# Nanobody designs against translation initiation factor 1A

The target was translation initiation factor 1A from a TACK group archaeon: MPKRKRIEEPESEDVPLPNDEEGTMLGVIQQFLGYDRARVLCADGKIRLCRIPGKYKKRMWMRVGDVVLVAPWEFQKDSRADILFRYKGSDLQKLEKEGYLDKLKKLLEVE

The starting nanobody, numbered sequentially along its chain, was: EVQLVESGGGLVQAGGSLRLSCVASGITISRSILAWYRQPPGNERDWVATIVGDITEYADSVKGRFTVSRDNAKNTLYLQMNSLEPEDTATYYCWDEFSGIWGQGTLVTVSS

Nothing was tested at the bench, so all structures and binding effects here are a model's predictions.

## CDR2 and CDR3 around the target's V64, G65 and D66

The first design, T50M/G53W/E97M, had much lower predicted affinity than the starting nanobody. In CDR2, T50 had grazed the target's V64 and G53 its L108 and V110, while CDR3's E97 lay against target L92, near the like-charged D66. No reliable pose emerged, so the added CDR2 bulk was only a suspect.

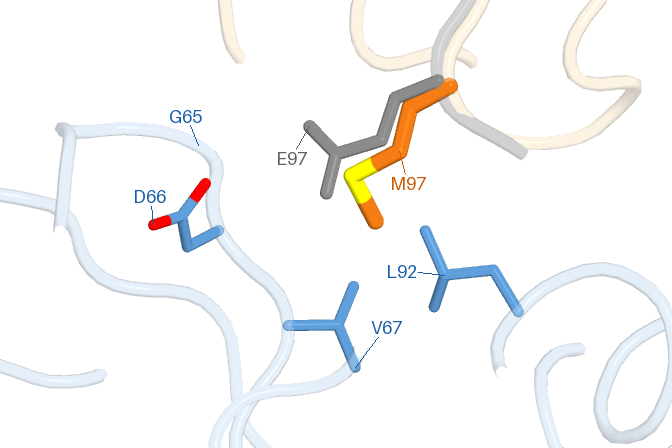
E97M laid onto the parent's pose near target G65, D66, V67 and L92, with the old side chain gray, the new one orange and target residues blue. Dashes in these pictures mark polar contacts in a single prediction; a bond that most other predictions lack is treated as absent in the text.

E57D raised predicted affinity and became the parent sequence. The shorter CDR2 side chain kept its charge and its packing against the target's V64, while binder S30 lost a backbone hydrogen bond to target V110. These contacts did not explain the gain.

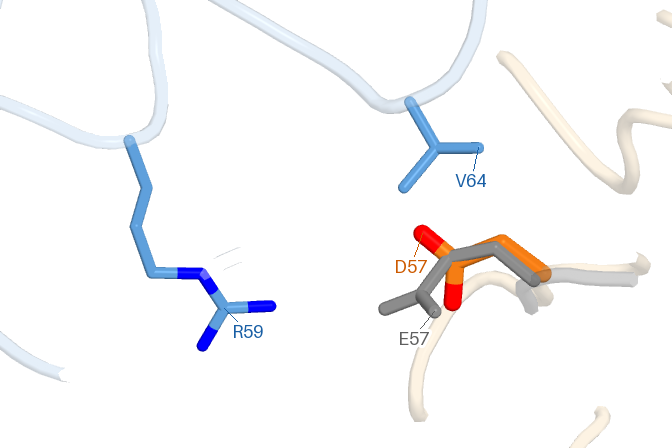
E57D beside target R59 and V64.

With I55F in CDR2, predicted affinity fell sharply. Isoleucine had only brushed the target's Q30 and V64, whereas the ring pressed against Q30 and Q31. Binder D57 gained a salt bridge to target R59, but binder K63 also came near that positive charge. The ring may have shifted the loop unfavorably.

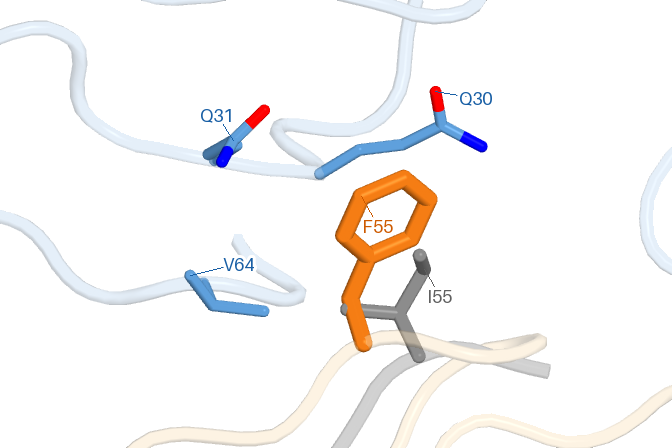
I55F with target Q30, Q31 and V64.

G53R/I55V/E97Q gave higher predicted affinity and was carried forward. R53 reached the target's L41 and L108, and V55 kept a light touch on its Q30 and V64. Q97 still met target L92, shed the negative charge beside D66 and hydrogen-bonded to the backbone of G65. Relief of repulsion was a plausible benefit, though no change was tested alone.

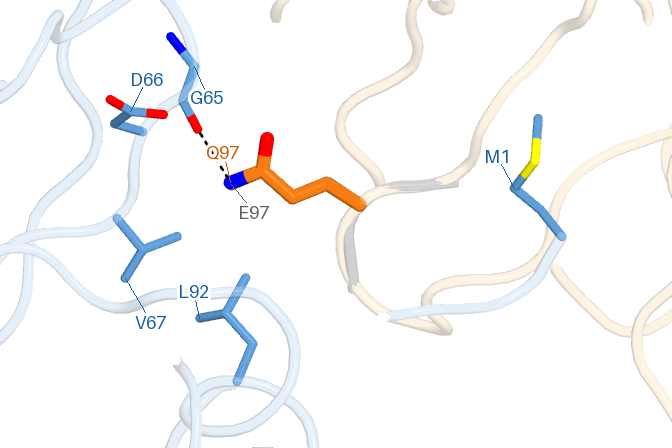
E97Q among target G65, D66, V67 and L92.

Predicted affinity was far lower for R53K/D57Y/Q97N, which had no dependable pose. The parent's R53 had rested on target L41 and L108, its D57 on V64, and its Q97 had bonded to G65. Shorter reach at 53 or 97, or a bulky ring at 57, could each have been responsible.

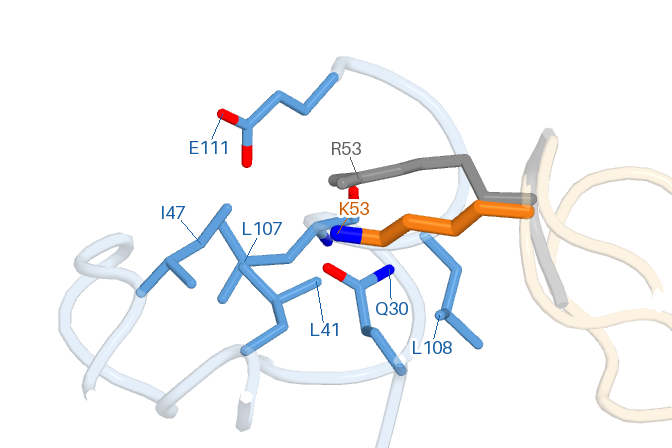
R53K laid onto the parent's pose near target L41, L107 and L108.

## The hydrophobic patch at the target's V28 and L108

I33F, in CDR1, lowered predicted affinity greatly. Isoleucine had fitted against the target's V28, G65 and L108; with phenylalanine, the model could not place the binder with confidence. Both side chains are hydrophobic, so the ring's size or shape was the likely problem.

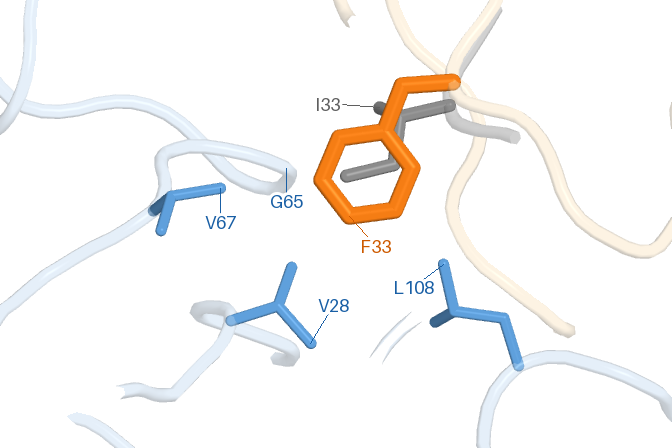
I33F with target V28, G65, V67 and L108.

The design I29V/R53G/Q97K had higher predicted affinity and became the parent sequence. Binder position 29 made no lasting target contact with either side chain, and restoring G53 gave up the packing on target L41. K97 lay along the target's G65, D66 and L92, with a salt bridge to D66. Binder V52 also moved from target V64 to L108, and framework N72 regained a hydrogen bond to the backbone of target V110. Lysine suited the site, offering a carbon chain for packing and a positive tip for the aspartate, but its share of the gain was not isolated.

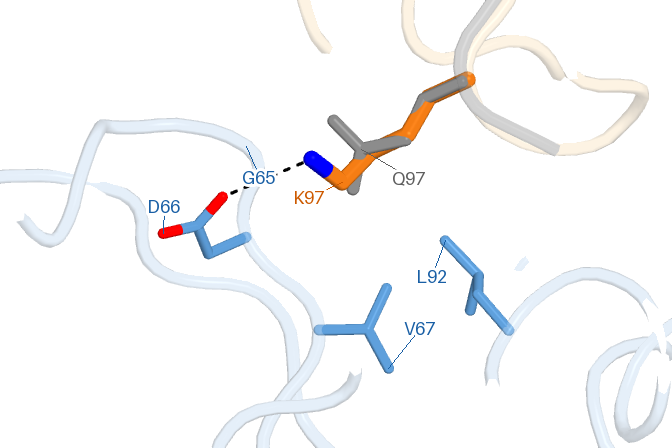
Q97K with target G65, D66, V67 and L92.

I33V/V55I/G100A left predicted affinity about the same, and the parent sequence was kept. V33 held on to target G65 but lost V28 and L108, I55 sat more loosely on target Q30 than valine had, and A100 in CDR3 settled against target Q93. The effects may have been small or may have canceled.

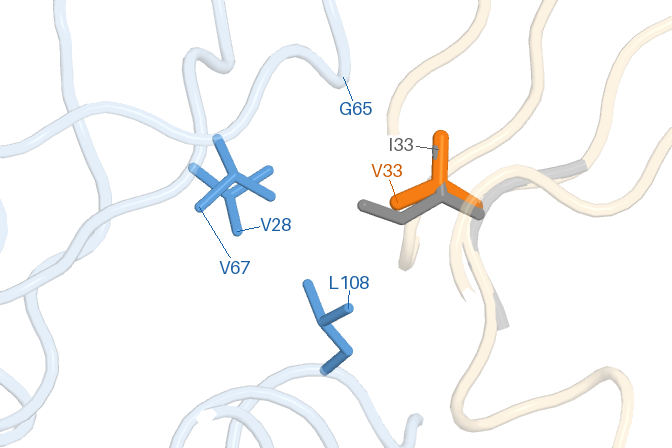
I33V beside target V28, G65, V67 and L108.

For G53N, predicted affinity was much lower. Like glycine, asparagine only skimmed the target's L108 and V110, adding a faint contact with L107. Binder N72 lost its hydrogen bond to target V110, while binder S30 gained a backbone bond to target E109. Arginine had been accommodated here in another background, so size alone was an unlikely cause; a short polar group may have suited these hydrophobic neighbors poorly.

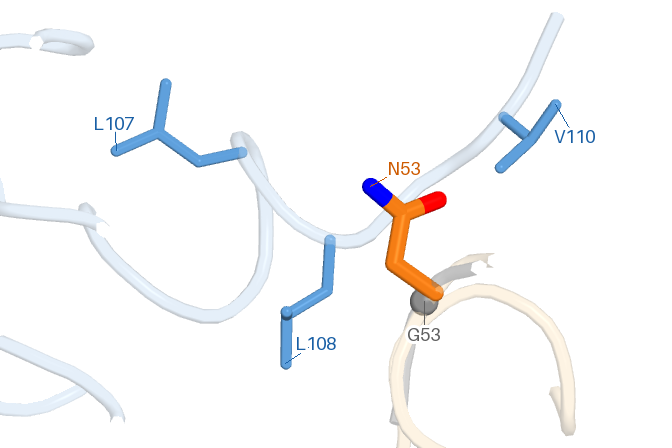
G53N near target L107, L108 and V110.

## CDR3 at the target's Q93 helix, with CDR1 alongside

S99P brought a large drop in predicted affinity. Serine had scarcely met the target's Q93, and proline's backbone gained a hydrogen bond to it. However, the adjacent binder F98 left target L108 and packed against V67. Proline restricts the backbone, and it may have pulled that ring from a better position.

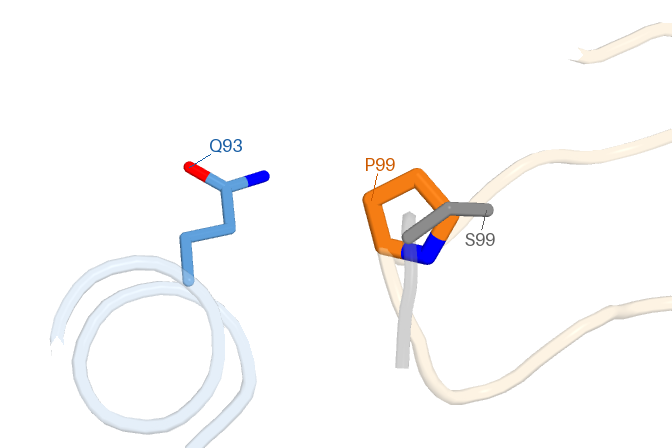
S99P beside target Q93.

R31S/I33Q/G100R had far lower predicted affinity and no trustworthy pose. In the parent, CDR1's R31 lay on the target's K105 and E109 and formed a salt bridge with E109, which serine could not replace. Glutamine at 33 put a polar group where isoleucine had met the hydrophobic patch. G100 had made only a glancing contact with target Q93.

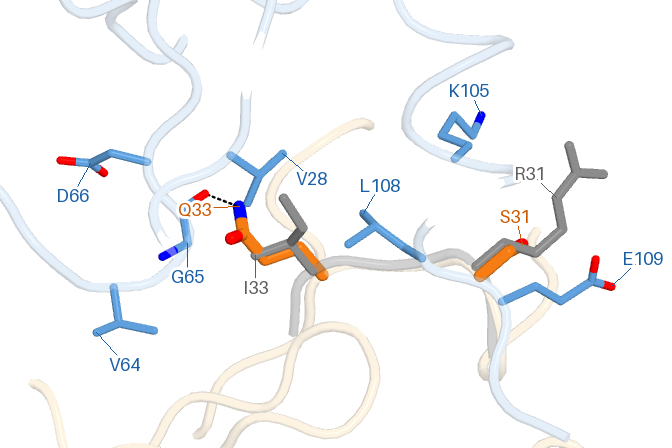
I33Q and R31S with target V28, G65, K105, L108 and E109.

G100R by itself also lowered predicted affinity, though less severely, suggesting that the CDR1 changes had added to the preceding loss. Arginine lay against the target's G89, S90 and Q93 and hydrogen-bonded to Q93, and binder N72 gained a bond to the backbone of target E111. The added contacts did not account for the decline.

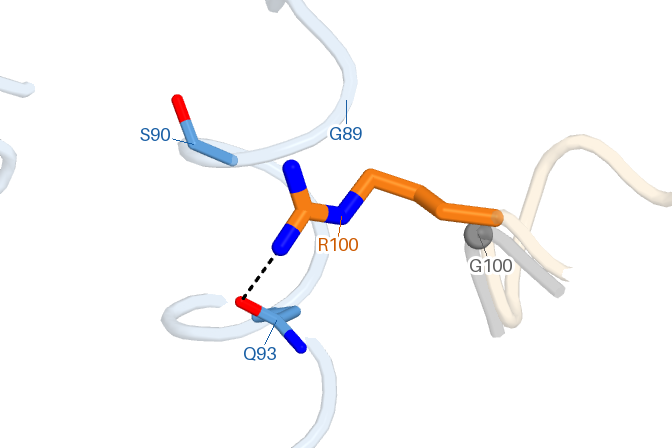
G100R with target G89, S90 and Q93.

Predicted affinity was essentially unchanged by G100D, which was not kept. Aspartate touched the target's Q93 as lightly as glycine had, so its charge apparently found little to attract or repel.

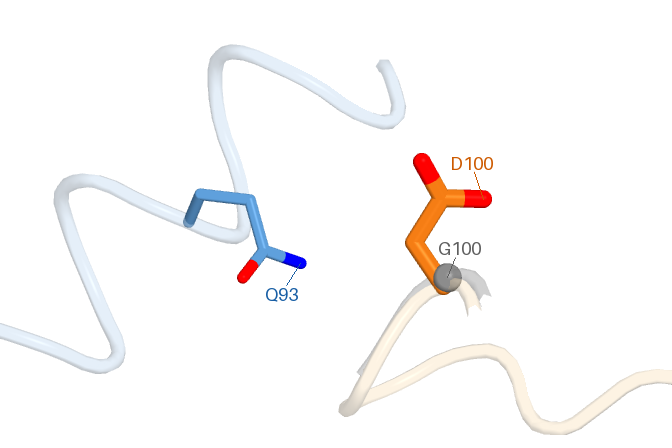
G100D near target Q93.

## The target's C-terminal stretch and the edges of the site

S30A/D57K/F98Y sent predicted affinity much lower and left the pose uncertain. The parent's S30 had brushed target L108, E109 and V110, its D57 had met V64, and its F98 had nestled against L101, K105 and L108. A hydroxyl in that largely hydrophobic site could have been costly, as could the charge reversal at 57 near target R59.

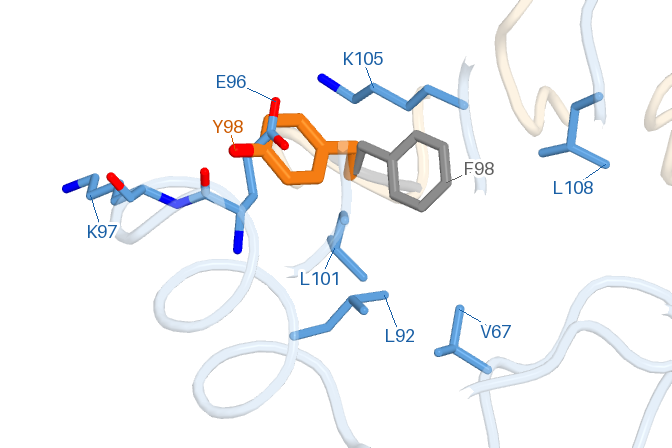
F98Y laid onto the parent's pose near target L101, K105 and L108.

R31Y/I33T/V52I likewise gave much lower predicted affinity, without a convincing pose. Tyrosine could not make R31's salt bridge to target E109, threonine offered less hydrophobic surface to target V28 and L108, and isoleucine added bulk where V52 already met L108. Their separate effects remained unknown.

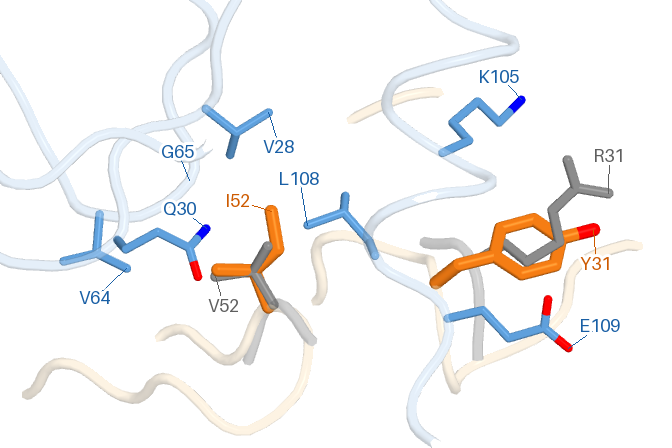
V52I and R31Y with target V28, G65, K105, L108 and E109.

G100S made no clear difference to predicted affinity, and the parent sequence stayed. Serine turned glycine's slight contact with target Q93 into a hydrogen bond. Such a bond may do little more than replace one to water.

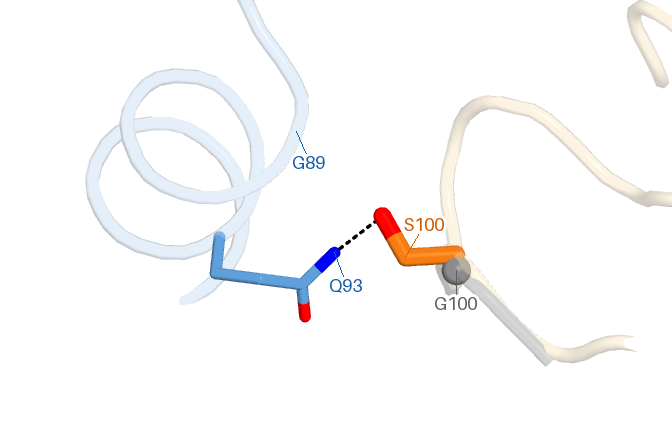
G100S near target G89 and Q93.

With D54F in CDR2, predicted affinity held about level, so the change was not adopted. The ring packed against target V110, which aspartate had hardly reached. Binder R70 also met V110, S30 formed a backbone hydrogen bond with it, and binder S99 bonded through its backbone to target Q93. Why these additions brought no gain was unclear.

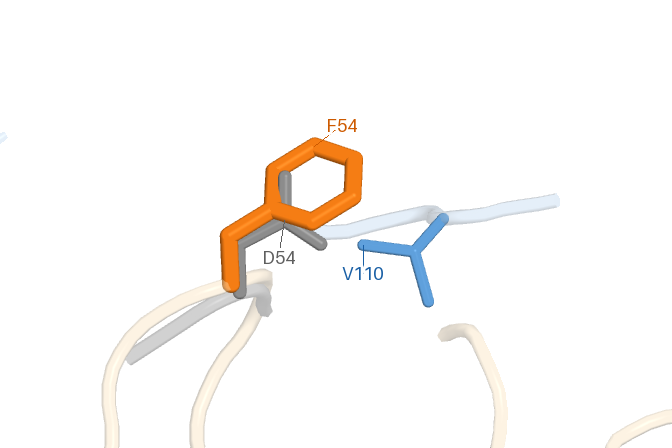
D54F beside target V110.

## The whole interface

The best design came from the I29V/R53G/Q97K step and differed from the start by I29V/I55V/E57D/E97K. It had a confidently modelled interface and far higher predicted affinity than the starting nanobody.

Its sequence was: EVQLVESGGGLVQAGGSLRLSCVASGITVSRSILAWYRQPPGNERDWVATIVGDVTDYADSVKGRFTVSRDNAKNTLYLQMNSLEPEDTATYYCWDKFSGIWGQGTLVTVSS

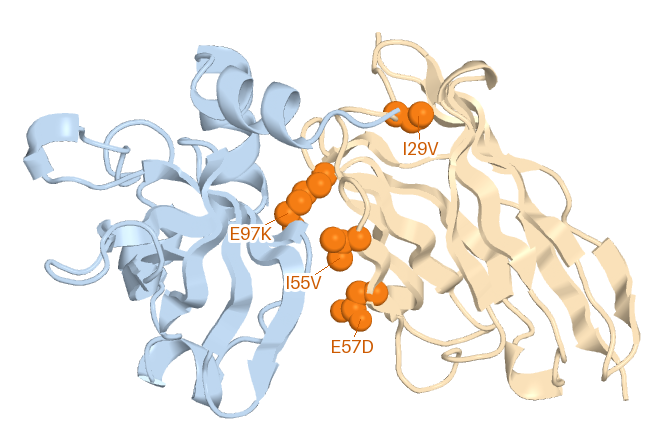
The final complex, with the target pale blue, the binder pale orange and the side chains that differ from the start as orange spheres.

The predictions favored a hydrophobic center of closely fitted side chains: binder I33 against target V28, G65 and L108, V52 against L108, and F98 against L101, K105 and L108. Position 33 appeared to need a branched aliphatic residue, with valine tolerated in one combination.

Around that center, the favored design paired positive side chains with target acids, R31 with E109 and K97 with D66, although neither was tested alone. In CDR2 it had short residues, V55 on target Q30 and D57 on V64, with aspartate preferred to glutamate in a direct comparison. From the framework, W47 rested on target R63 and N72 bonded to the backbone of V110.

The predictions disfavored phenylalanine at binder positions 33 and 55, asparagine at 53, proline at 99 and, less strongly, arginine at 100. Small residues at 100 and a ring at 54 were tolerated, but their extra contacts did not raise predicted affinity.